# Fitting an antibody to an alanine-rich face of a DUF306 domain

How does an antibody grip a surface with so few large side chains? This site on the DUF306 domain-containing protein from Usitatibacter rugosus spans a strand, a loop and a helix, with many alanines among scattered leucines and lysines. Alanine offers little area to bury, and its side chain cannot hydrogen bond.

Every structure and binding verdict here comes from computation, not experiment.

The target sequence is: MPEPVTLAGTGWTVPGAANPGAAARLEFSTTGRVTGFTGCNMLTGSYTYDGDRLEVAAATTKRACLGAGNEAEALMLAILAGRPRAAISGNKLILTTPDGKRLELDRN

The starting antibody Fv, the first lead, is: VH: QVQLVQSGAEVRKPGASVTVSCKTSGYTFTDYFMVWVRQAPGQGLEWMGVINPDDGETYFAQKFKGRVTLTRDTSTSTVFMELSSLRSDDTAIYYCAREGTDDDTDFLTKFLDFWGQGTLVTVSS VL: DIVMTQSPLSLPVTPGEAASISCRSSQSLLLLNGKSALDWYLQKPGQSPQLLIYLASNRYTGVPHRFSGSGSGTEFTLKISRVEAEDVGVYYCMQSLLGPTFGQGTKVEIK

A model of the two together, with the target as the first chain:
């Protein structure tokens, strides 16, 4: 019996940042809005989730970063652009694109 | 007119270090990232790393982490690339290149719009 | 690392003919705005590389309109509608999505 994945009303943070303010994060509203921080830029937009694939239409602020913030941003944006599958296991959200990009987040 | 002028050719022995400079003119130095790319003789291009000349922050391809240092001098609008622990397969032409921007996109671009003339570094016994 | 694979590696052409160069990536290069993080460069003999196309299809300022880029995701093409003698050199694609990497290059030469 498959357990449905529910993104609406949830928030998630990528672990491993040097401090809480630097951590990449995503919040999925119950009204189809997504907001977050890429590790470098603020992200805002809309999402749909059909129980299989996450689709995101979003824009970011345009601050330029290097180092850990740049790496985090590049991965998050590539994942979100790739229509990832979402899997929840305990307090973890795992986003996986068809071509194998993978991002793991902790439940807020 | 944007120009990137690199220092002259270098010869080194294995185990040494080398520094290549890239002096810029014709634009605001701190507004654009600077990338380093190398090309071994008869081979293709290899992206090495990037520096933000405003704050000195850097990012490197994994292959070069620990051996490449990028620095800048804002008073002379110059970027420096140091490669240490040289091996014979580090023989290459080294280029600096400016990372351009496109105001019409909602994400920062990383295309390389202006390139230095290249600096040959030869590593031989 | 994202592997960029170009074909052909060598492309002899007659002036005035069209030329087409492929670039494939091991992972999707799509960005959230629907564009792809893929650029094309030309290195003429004895010169530094020069930018031709960015974001798969945007022609850089001053680049002749005979150069066009197309493709999305993992498959990209650079076309030269009528090759001129000054177009000889090595063409490189570069992805800038995750730790930038270049393709191997395609040498275009007059036969």
């Amino acid at each position: 019996m498959p357990e449905p994945v529910t993104l609406a009303g949830t928030g998630w943070t990528v672990p491993g940042a040097a401090n809480p303010g630097a951590a990449a994060r995503l919040e999925f509203s119950t009204t189809g809005r997504v907001t977050g921080f890429t590790g470098c830029n603020m992200l805002t937009g809309s999402y749909t989730y059909d129980g299989d694939r996450l689709e995101v239409a979003a824009a970011t602020t345009k601050r330029a970063c290097l180092g850990a913030g740049n790496e985090a941003e590049a991965l998050m944006l590539a994942i979100l652009a790739g229509r990832p599958r979402a899997a929840i296991s305990g307090n973890k959200l795992i986003l996986t694109t068809p071509d194998g990009k993978r991002l793991e987040l902790d439940r807020n | 007119q944007v120009q990137l002028v690199q220092s002259g050719a270098e010869v080194r022995k294995p185990g040494a270090s080398v520094t290549v400079s890239c002096k810029t003119s014709g634009y605001t130095f701190t507004d654009y990232f600077m990338v380093w790319v190398r090309q071994a003789p008869g081979q293709g291009l290899e992206w090495m790393g990037v520096i933000n000349p405003d704050d000195g922050e850097t990012y490197f391809a994994q292959k070069f982490k620990g051996r490449v240092t990028l620095t800048r001098d804002t008073s002379t609008s110059t970027v420096f690339m140091e490669l240490s622990s040289l091996r014979s397969d580090d023989t290459a032409i080294y280029y600096c290149a400016r990372e351009g921007t496109d105001d019409d996109t909602d994400f920062l671009t990383k295309f390389l719009d202006f390139w230095g003339q290249g600096t040959l570094v030869t590593v031989s016994s | 690392d994202i592997v960029m694979t170009q074909s052909p590696l060598s492309l002899p052409v007659t002036p005035g003919e069209a030329a087409s160069i492929s670039c494939r990536s091991s992972q999707s290069l799509l960005l959230l705005n629907g564009k792809s993080a893929l650029d094309w460069y030309l290195q003429k003999p004895g010169q530094s590389p020069q930018l031709l196309i960015y974001l798969a299809s945007n022609r850089y300022t001053g680049v002749p309109h005979r150069f066009s880029g197309s493709g999305s995701g993992t498959e990209f093409t650079l076309k030269i509608s009528r090759v001129e003698a000054e177009d000889v050199g090595v063409y490189y694609c570069m992805q800038s999505l995750l730790g930038p990497t270049f393709g191997q290059g395609t040498k275009v030469e007059i036969k």

Numbering runs sequentially along each chain rather than following an antibody scheme. Antibody residues are marked heavy or light, and each candidate is built from and compared with the current lead.

## 1. Heavy Thr58Trp/Asp106Glu

Heavy Thr58 in CDR-H2 grazes target Leu66 and Gly67, while heavy Asp106 in CDR-H3 brushes target Ala59, Thr60 and Lys62. The pair is predicted to be tolerated, with no real change, and the lead stays.

The tryptophan only skims target Leu66 and the glutamate only skims target Lys62, although heavy Tyr59 gains a hydrogen bond to target Glu71. Both positions seem too peripheral here for extra size to matter.

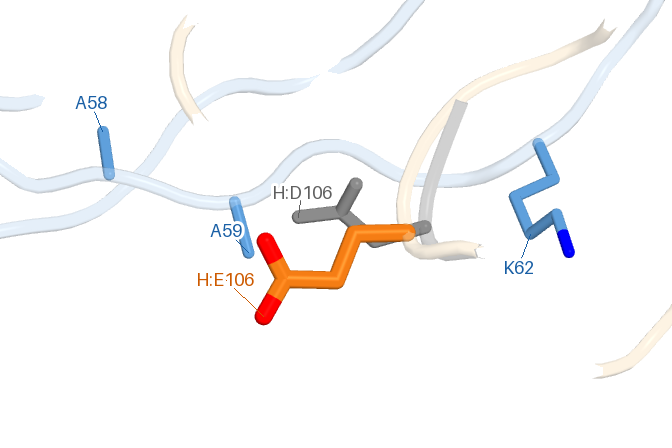
Heavy Asp106Glu near target Ala58, Ala59 and Lys62, with the old side chain gray, the new one orange and target residues blue. In every panel, a dashed line is a polar contact in that particular model; a bond that most other predictions lack is treated as absent in the text.

## 2. Heavy Tyr59His, light Ser28Tyr/Leu98Tyr

Heavy Tyr59 rests against target Glu71. Light Ser28 makes backbone hydrogen bonds with target Asp99 and Lys101, and light Leu98 touches target Ala74 and Lys101. Together, the replacements are predicted to impair binding severely.

Each new residue adds contact, but heavy Leu108 loses target Lys62 and light Leu32 loses target Val56. The new rings may shift the fit, though none can be blamed individually.

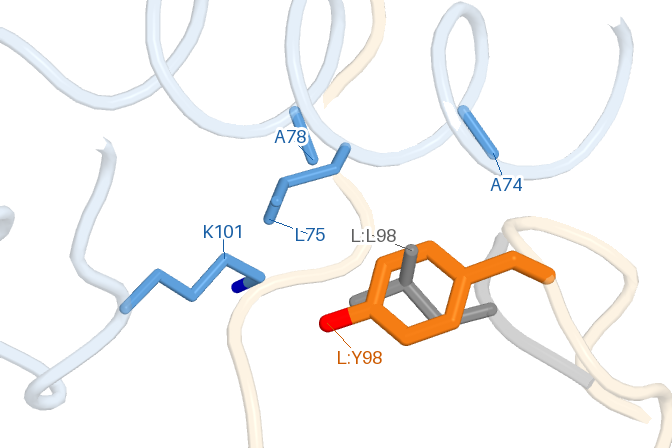
Light Leu98Tyr with target Ala74, Leu75, Ala78 and Lys101.

## 3. Light Leu97Ile

Light Leu97 in CDR-L3 sits against Ala78 on the target helix. Isoleucine here is predicted to be damaging.

It still touches target Ala78, so the contacts offer no explanation. Branching nearer the backbone may suit this loop less well.

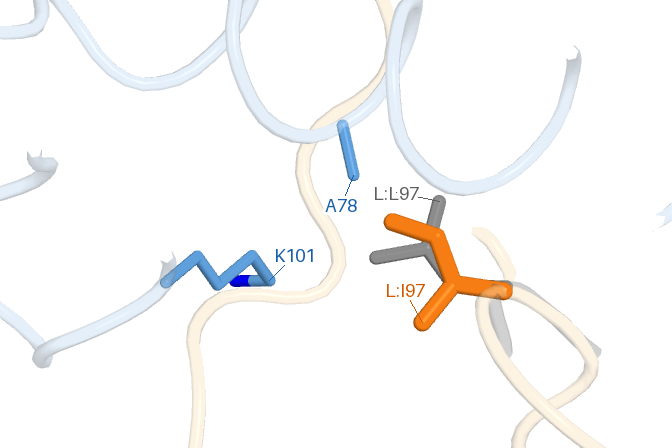
Light Leu97Ile with target Ala78 and Lys101.

## 4. Heavy Phe33Tyr

Heavy Phe33 in CDR-H1 covers Ala64 and Leu66 in the target loop. The added hydroxyl is predicted to impair binding.

Tyrosine keeps both contacts and gains no hydrogen bond to the target. A longer, more polar side chain probably sits poorly against this nonpolar patch.

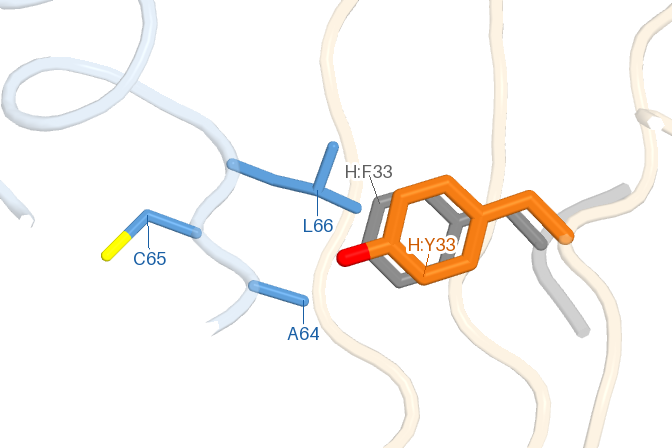
Heavy Phe33Tyr with target Ala64, Cys65 and Leu66.

## 5. Heavy Thr105Asp

Heavy Thr105 makes a backbone hydrogen bond with target Lys62. Aspartate is predicted to be tolerated but brings no gain, so the lead is unchanged.

Despite its opposite charge, it only grazes that lysine. Heavy Phe107 picks up contact with target Lys62, while heavy Leu108 loses both that residue and target Ala64. These shifts may roughly cancel.

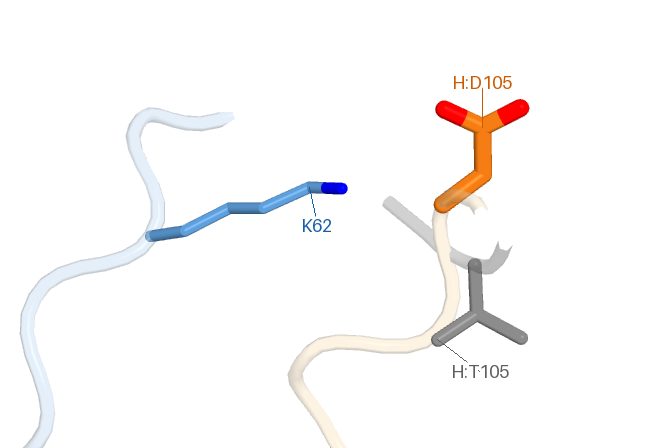
Heavy Thr105Asp beside target Lys62.

## 6. Heavy Thr58Trp, light Leu98Phe

Heavy Thr58 skirts target Leu66 and Gly67, and light Leu98 contacts target Ala74 and Lys101. This combination is predicted to be advantageous and becomes the current lead.

Light Phe98 keeps both partners and adds target Leu75 and Ala78, while heavy Trp58 remains marginal. Nearby, heavy Tyr59 gains target Gly67 and heavy Asn52 loses target Leu66. Broader nonpolar coverage of the helix is a plausible cause, but the phenylalanine is never tested alone.

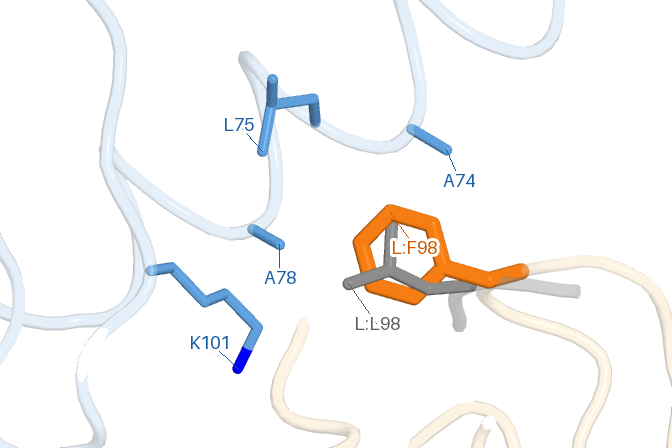
Light Leu98Phe with target Ala74, Leu75, Ala78 and Lys101.

## 7. Heavy Asp103Glu, light Leu32Pro/Leu97Phe

Heavy Asp103 has a backbone hydrogen bond with target Lys62. Light Leu32 in CDR-L1 touches target Val56, Leu80 and Ala81, and light Leu97 touches target Ala78. The trio is predicted to improve binding greatly, and all three are carried forward.

Heavy Glu103 retains its bond. Light Pro32 meets target Leu77 and Ala81 and bonds backbone to backbone with target Ala58, while light Phe97 spans target Ala74, Leu77 and Ala78.

Elsewhere, heavy Asp106 gains a main-chain hydrogen bond with target Thr60, heavy Phe107 reaches target Ala59, and light Gln27 bonds to target Lys101. A few contacts disappear, including the bond from light Ser28 to target Asp99. The antibody seems to settle closer to the strand, whose small side chains leave backbone accessible. The credit belongs to the group.

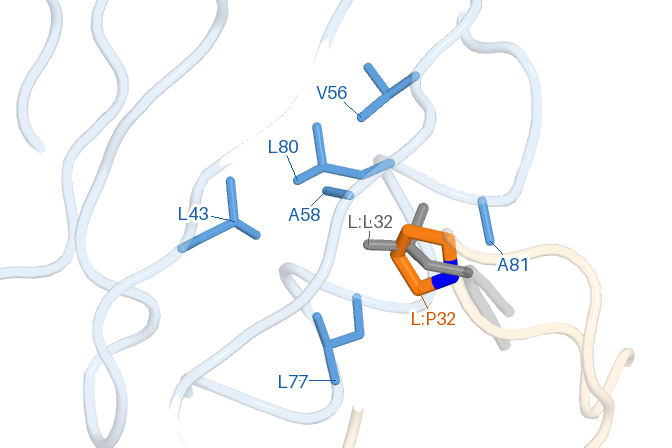
Light Leu32Pro with target Leu43, Val56, Ala58, Leu77, Leu80 and Ala81.

## 8. Heavy Lys110Arg

In the current lead, heavy Lys110 in CDR-H3 hydrogen bonds to target Asn70. Arginine is predicted to impair binding.

Both the bond and the positive charge survive, so the contacts leave the loss unexplained. The broader guanidinium group may be harder to accommodate.

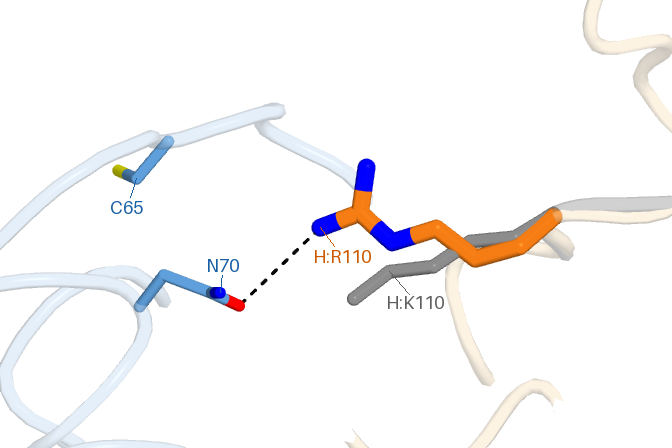
Heavy Lys110Arg with target Cys65 and Asn70.

## 9. Heavy Phe33Val/Glu103Pro

Heavy Phe33 lies against target Ala64 and Leu66, and heavy Glu103 makes a backbone hydrogen bond with target Lys62. Replacing both is predicted to be highly damaging.

No reliable complex emerges, so new contacts cannot be read. Valine may be too short, or proline, which lacks a backbone NH, may distort CDR-H3.

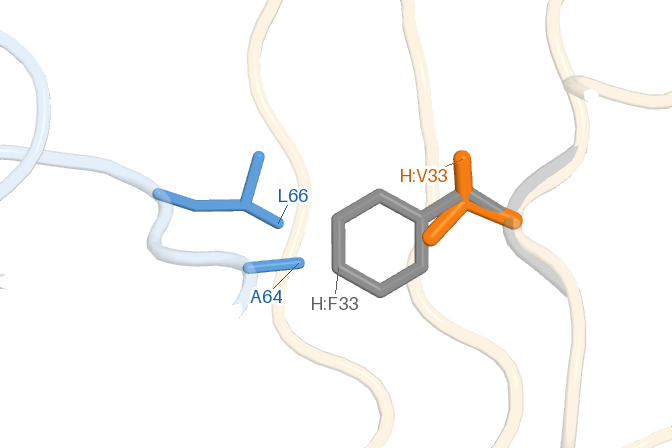
Heavy Phe33Val laid onto the earlier design's pose, with target Ala64 and Leu66.

## 10. Heavy Lys110His

This candidate again replaces heavy Lys110, the hydrogen-bond partner of target Asn70. A steep loss of binding is predicted.

Histidine makes no consistent contact with the target. Since arginine keeps the bond and also falls short, lysine's slim, flexible shape may matter more than the bond itself.

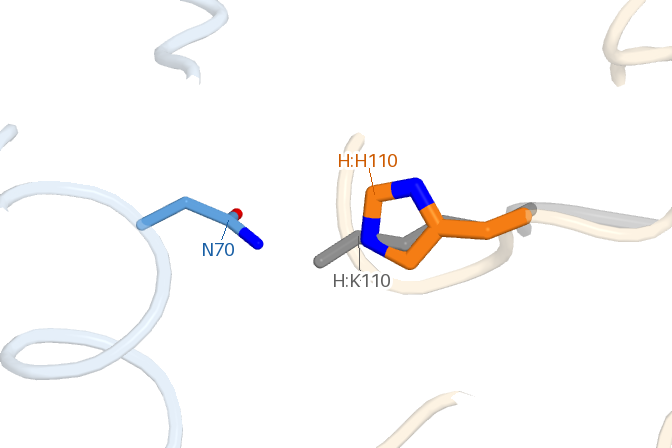
Heavy Lys110His near target Asn70, with the old binder laid onto the new pose.

## 11. Heavy Phe107Tyr

Heavy Phe107 nestles against Ala58, Ala59 and Thr60 of the target strand and Leu77 of its helix. The replacement is predicted to be damaging.

Tyrosine hydrogen bonds to the backbone of target Ala58 and keeps the other contacts. That bond may not repay the cost of stripping water from the hydroxyl.

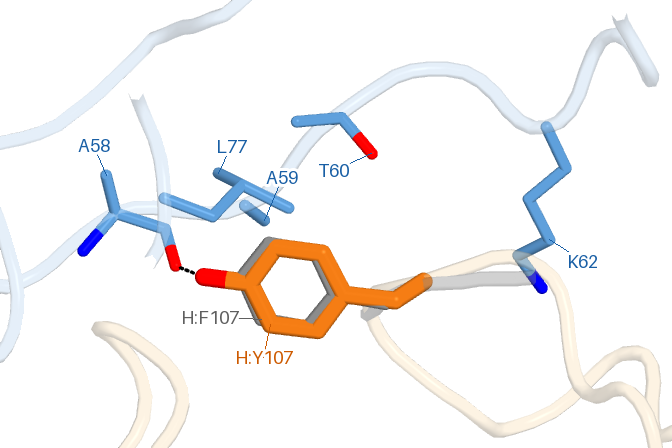
Heavy Phe107Tyr with target Ala58, Ala59, Thr60, Lys62 and Leu77.

## 12. Heavy Phe33Leu

Heavy Phe33 contacts target Ala64 and Leu66. Leucine is predicted to improve binding, making this the current lead.

It touches only target Ala64, while heavy Tyr59 takes up target Leu66 and heavy Thr105 adds a hydrogen bond to target Lys62. Heavy Lys110 loses its bond to target Asn70, so that bond appears dispensable. A moderately smaller nonpolar side chain probably lets neighboring loops seat better, consistent with the setback from the larger tyrosine.

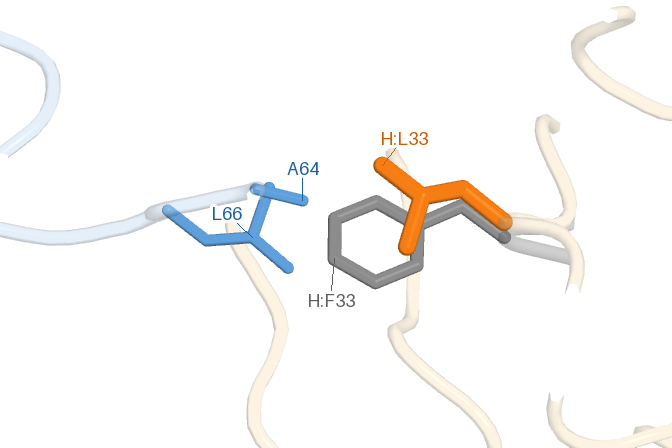
Heavy Phe33Leu with target Ala64 and Leu66.

## 13. Light Pro32Asp/Phe97Ala

Light Pro32 bonds to the backbone of target Ala58 and touches target Leu77 and Ala81. Light Phe97 covers target Ala74, Leu77 and Ala78. These replacements are predicted to impair binding sharply.

The modelled complex is too uncertain to interpret. Putting a charge beside the nonpolar helix and removing a ring could each be costly.

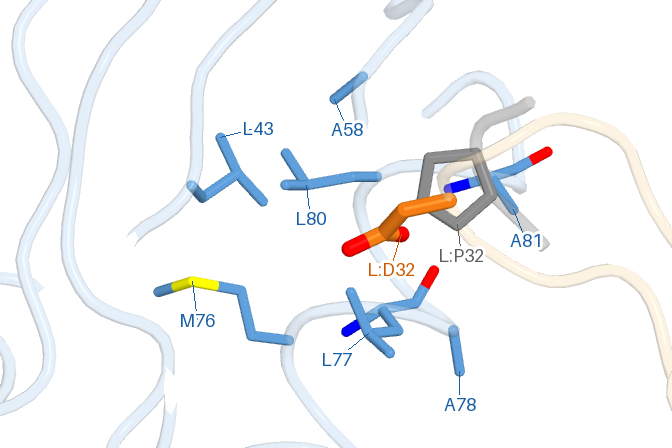
Light Pro32Asp laid onto the earlier design's pose, with target Leu43, Ala58, Met76, Leu77, Ala78, Leu80 and Ala81.

## 14. Heavy Thr105Pro, light Leu30Val

Heavy Thr105 now holds target Lys62 through backbone and side-chain hydrogen bonds, and light Leu30 touches target Ala81. The prediction for this pair is severely damaging.

No dependable binding arrangement is found. Proline removes the hydroxyl and constrains the loop, while valine shortens the reach toward the helix. Either could be responsible.

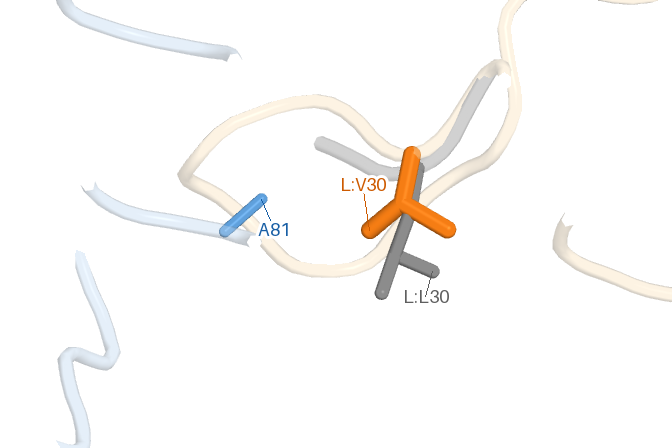
Light Leu30Val laid onto the earlier design's pose, with target Ala81.

## 15. Heavy Tyr59Ile/Asp106Leu

Heavy Tyr59 leans on target Leu66. Heavy Asp106 touches target Ala59 and pairs with the main chain of target Thr60. Binding is predicted to be badly impaired.

The antibody cannot be placed with confidence. Isoleucine may cover target Leu66 poorly, or leucine may unsettle the CDR-H3 shape behind the backbone pairing.

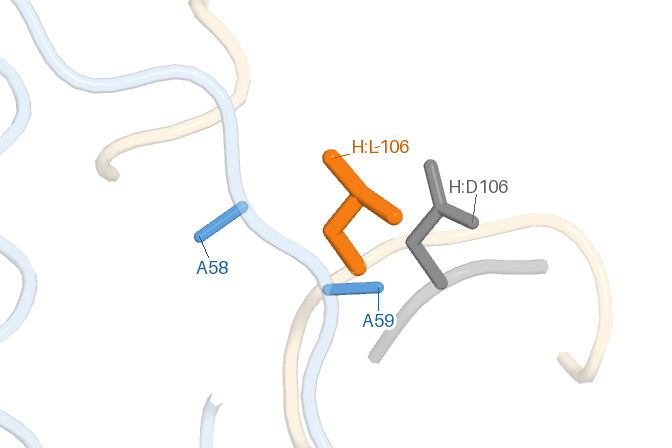
Heavy Asp106Leu with target Ala58 and Ala59.

## What this target wants

Candidate 12 is the best overall, with a confidently modelled interface and far better predicted binding than the start. It carries heavy Phe33Leu/Thr58Trp/Asp103Glu and light Leu32Pro/Leu97Phe/Leu98Phe.

Its sequence is: VH: QVQLVQSGAEVRKPGASVTVSCKTSGYTFTDYLMVWVRQAPGQGLEWMGVINPDDGEWYFAQKFKGRVTLTRDTSTSTVFMELSSLRSDDTAIYYCAREGTDEDTDFLTKFLDFWGQGTLVTVSS VL: DIVMTQSPLSLPVTPGEAASISCRSSQSLLLPNGKSALDWYLQKPGQSPQLLIYLASNRYTGVPHRFSGSGSGTEFTLKISRVEAEDVGVYYCMQSFFGPTFGQGTKVEIK

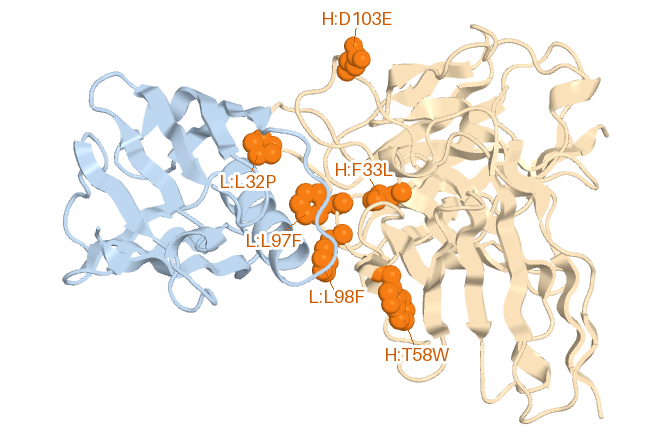
The final complex, with the target pale blue, the antibody pale orange and side chains that differ from the start as orange spheres.

The predictions favor nonpolar coverage of the target helix. Light Phe97 spans target Ala74, Leu77 and Ala78, and light Phe98 now meets target Asn70, Glu71 and Ala74. Light Leu30 and Pro32 cover target Ala81, while heavy Phe107 bridges helix and strand. The light-chain replacements are supported only in combination.

They also favor backbone hydrogen bonds, from light Pro32 to target Ala58, heavy Asp106 to target Thr60, and heavy Asp102, Glu103 and Thr105 to target Lys62. At the target loop, the preferred arrangement puts medium-sized heavy Leu33 and Leu108 on Ala64, and heavy Val50 and Tyr59 on Leu66.

The predictions argue against tyrosine at heavy 33 or 107, isoleucine at light 97, and arginine or histidine at heavy 110. Prolines at heavy 103 or 105, and small or charged residues facing the helix, also look risky, though they appear only in paired replacements.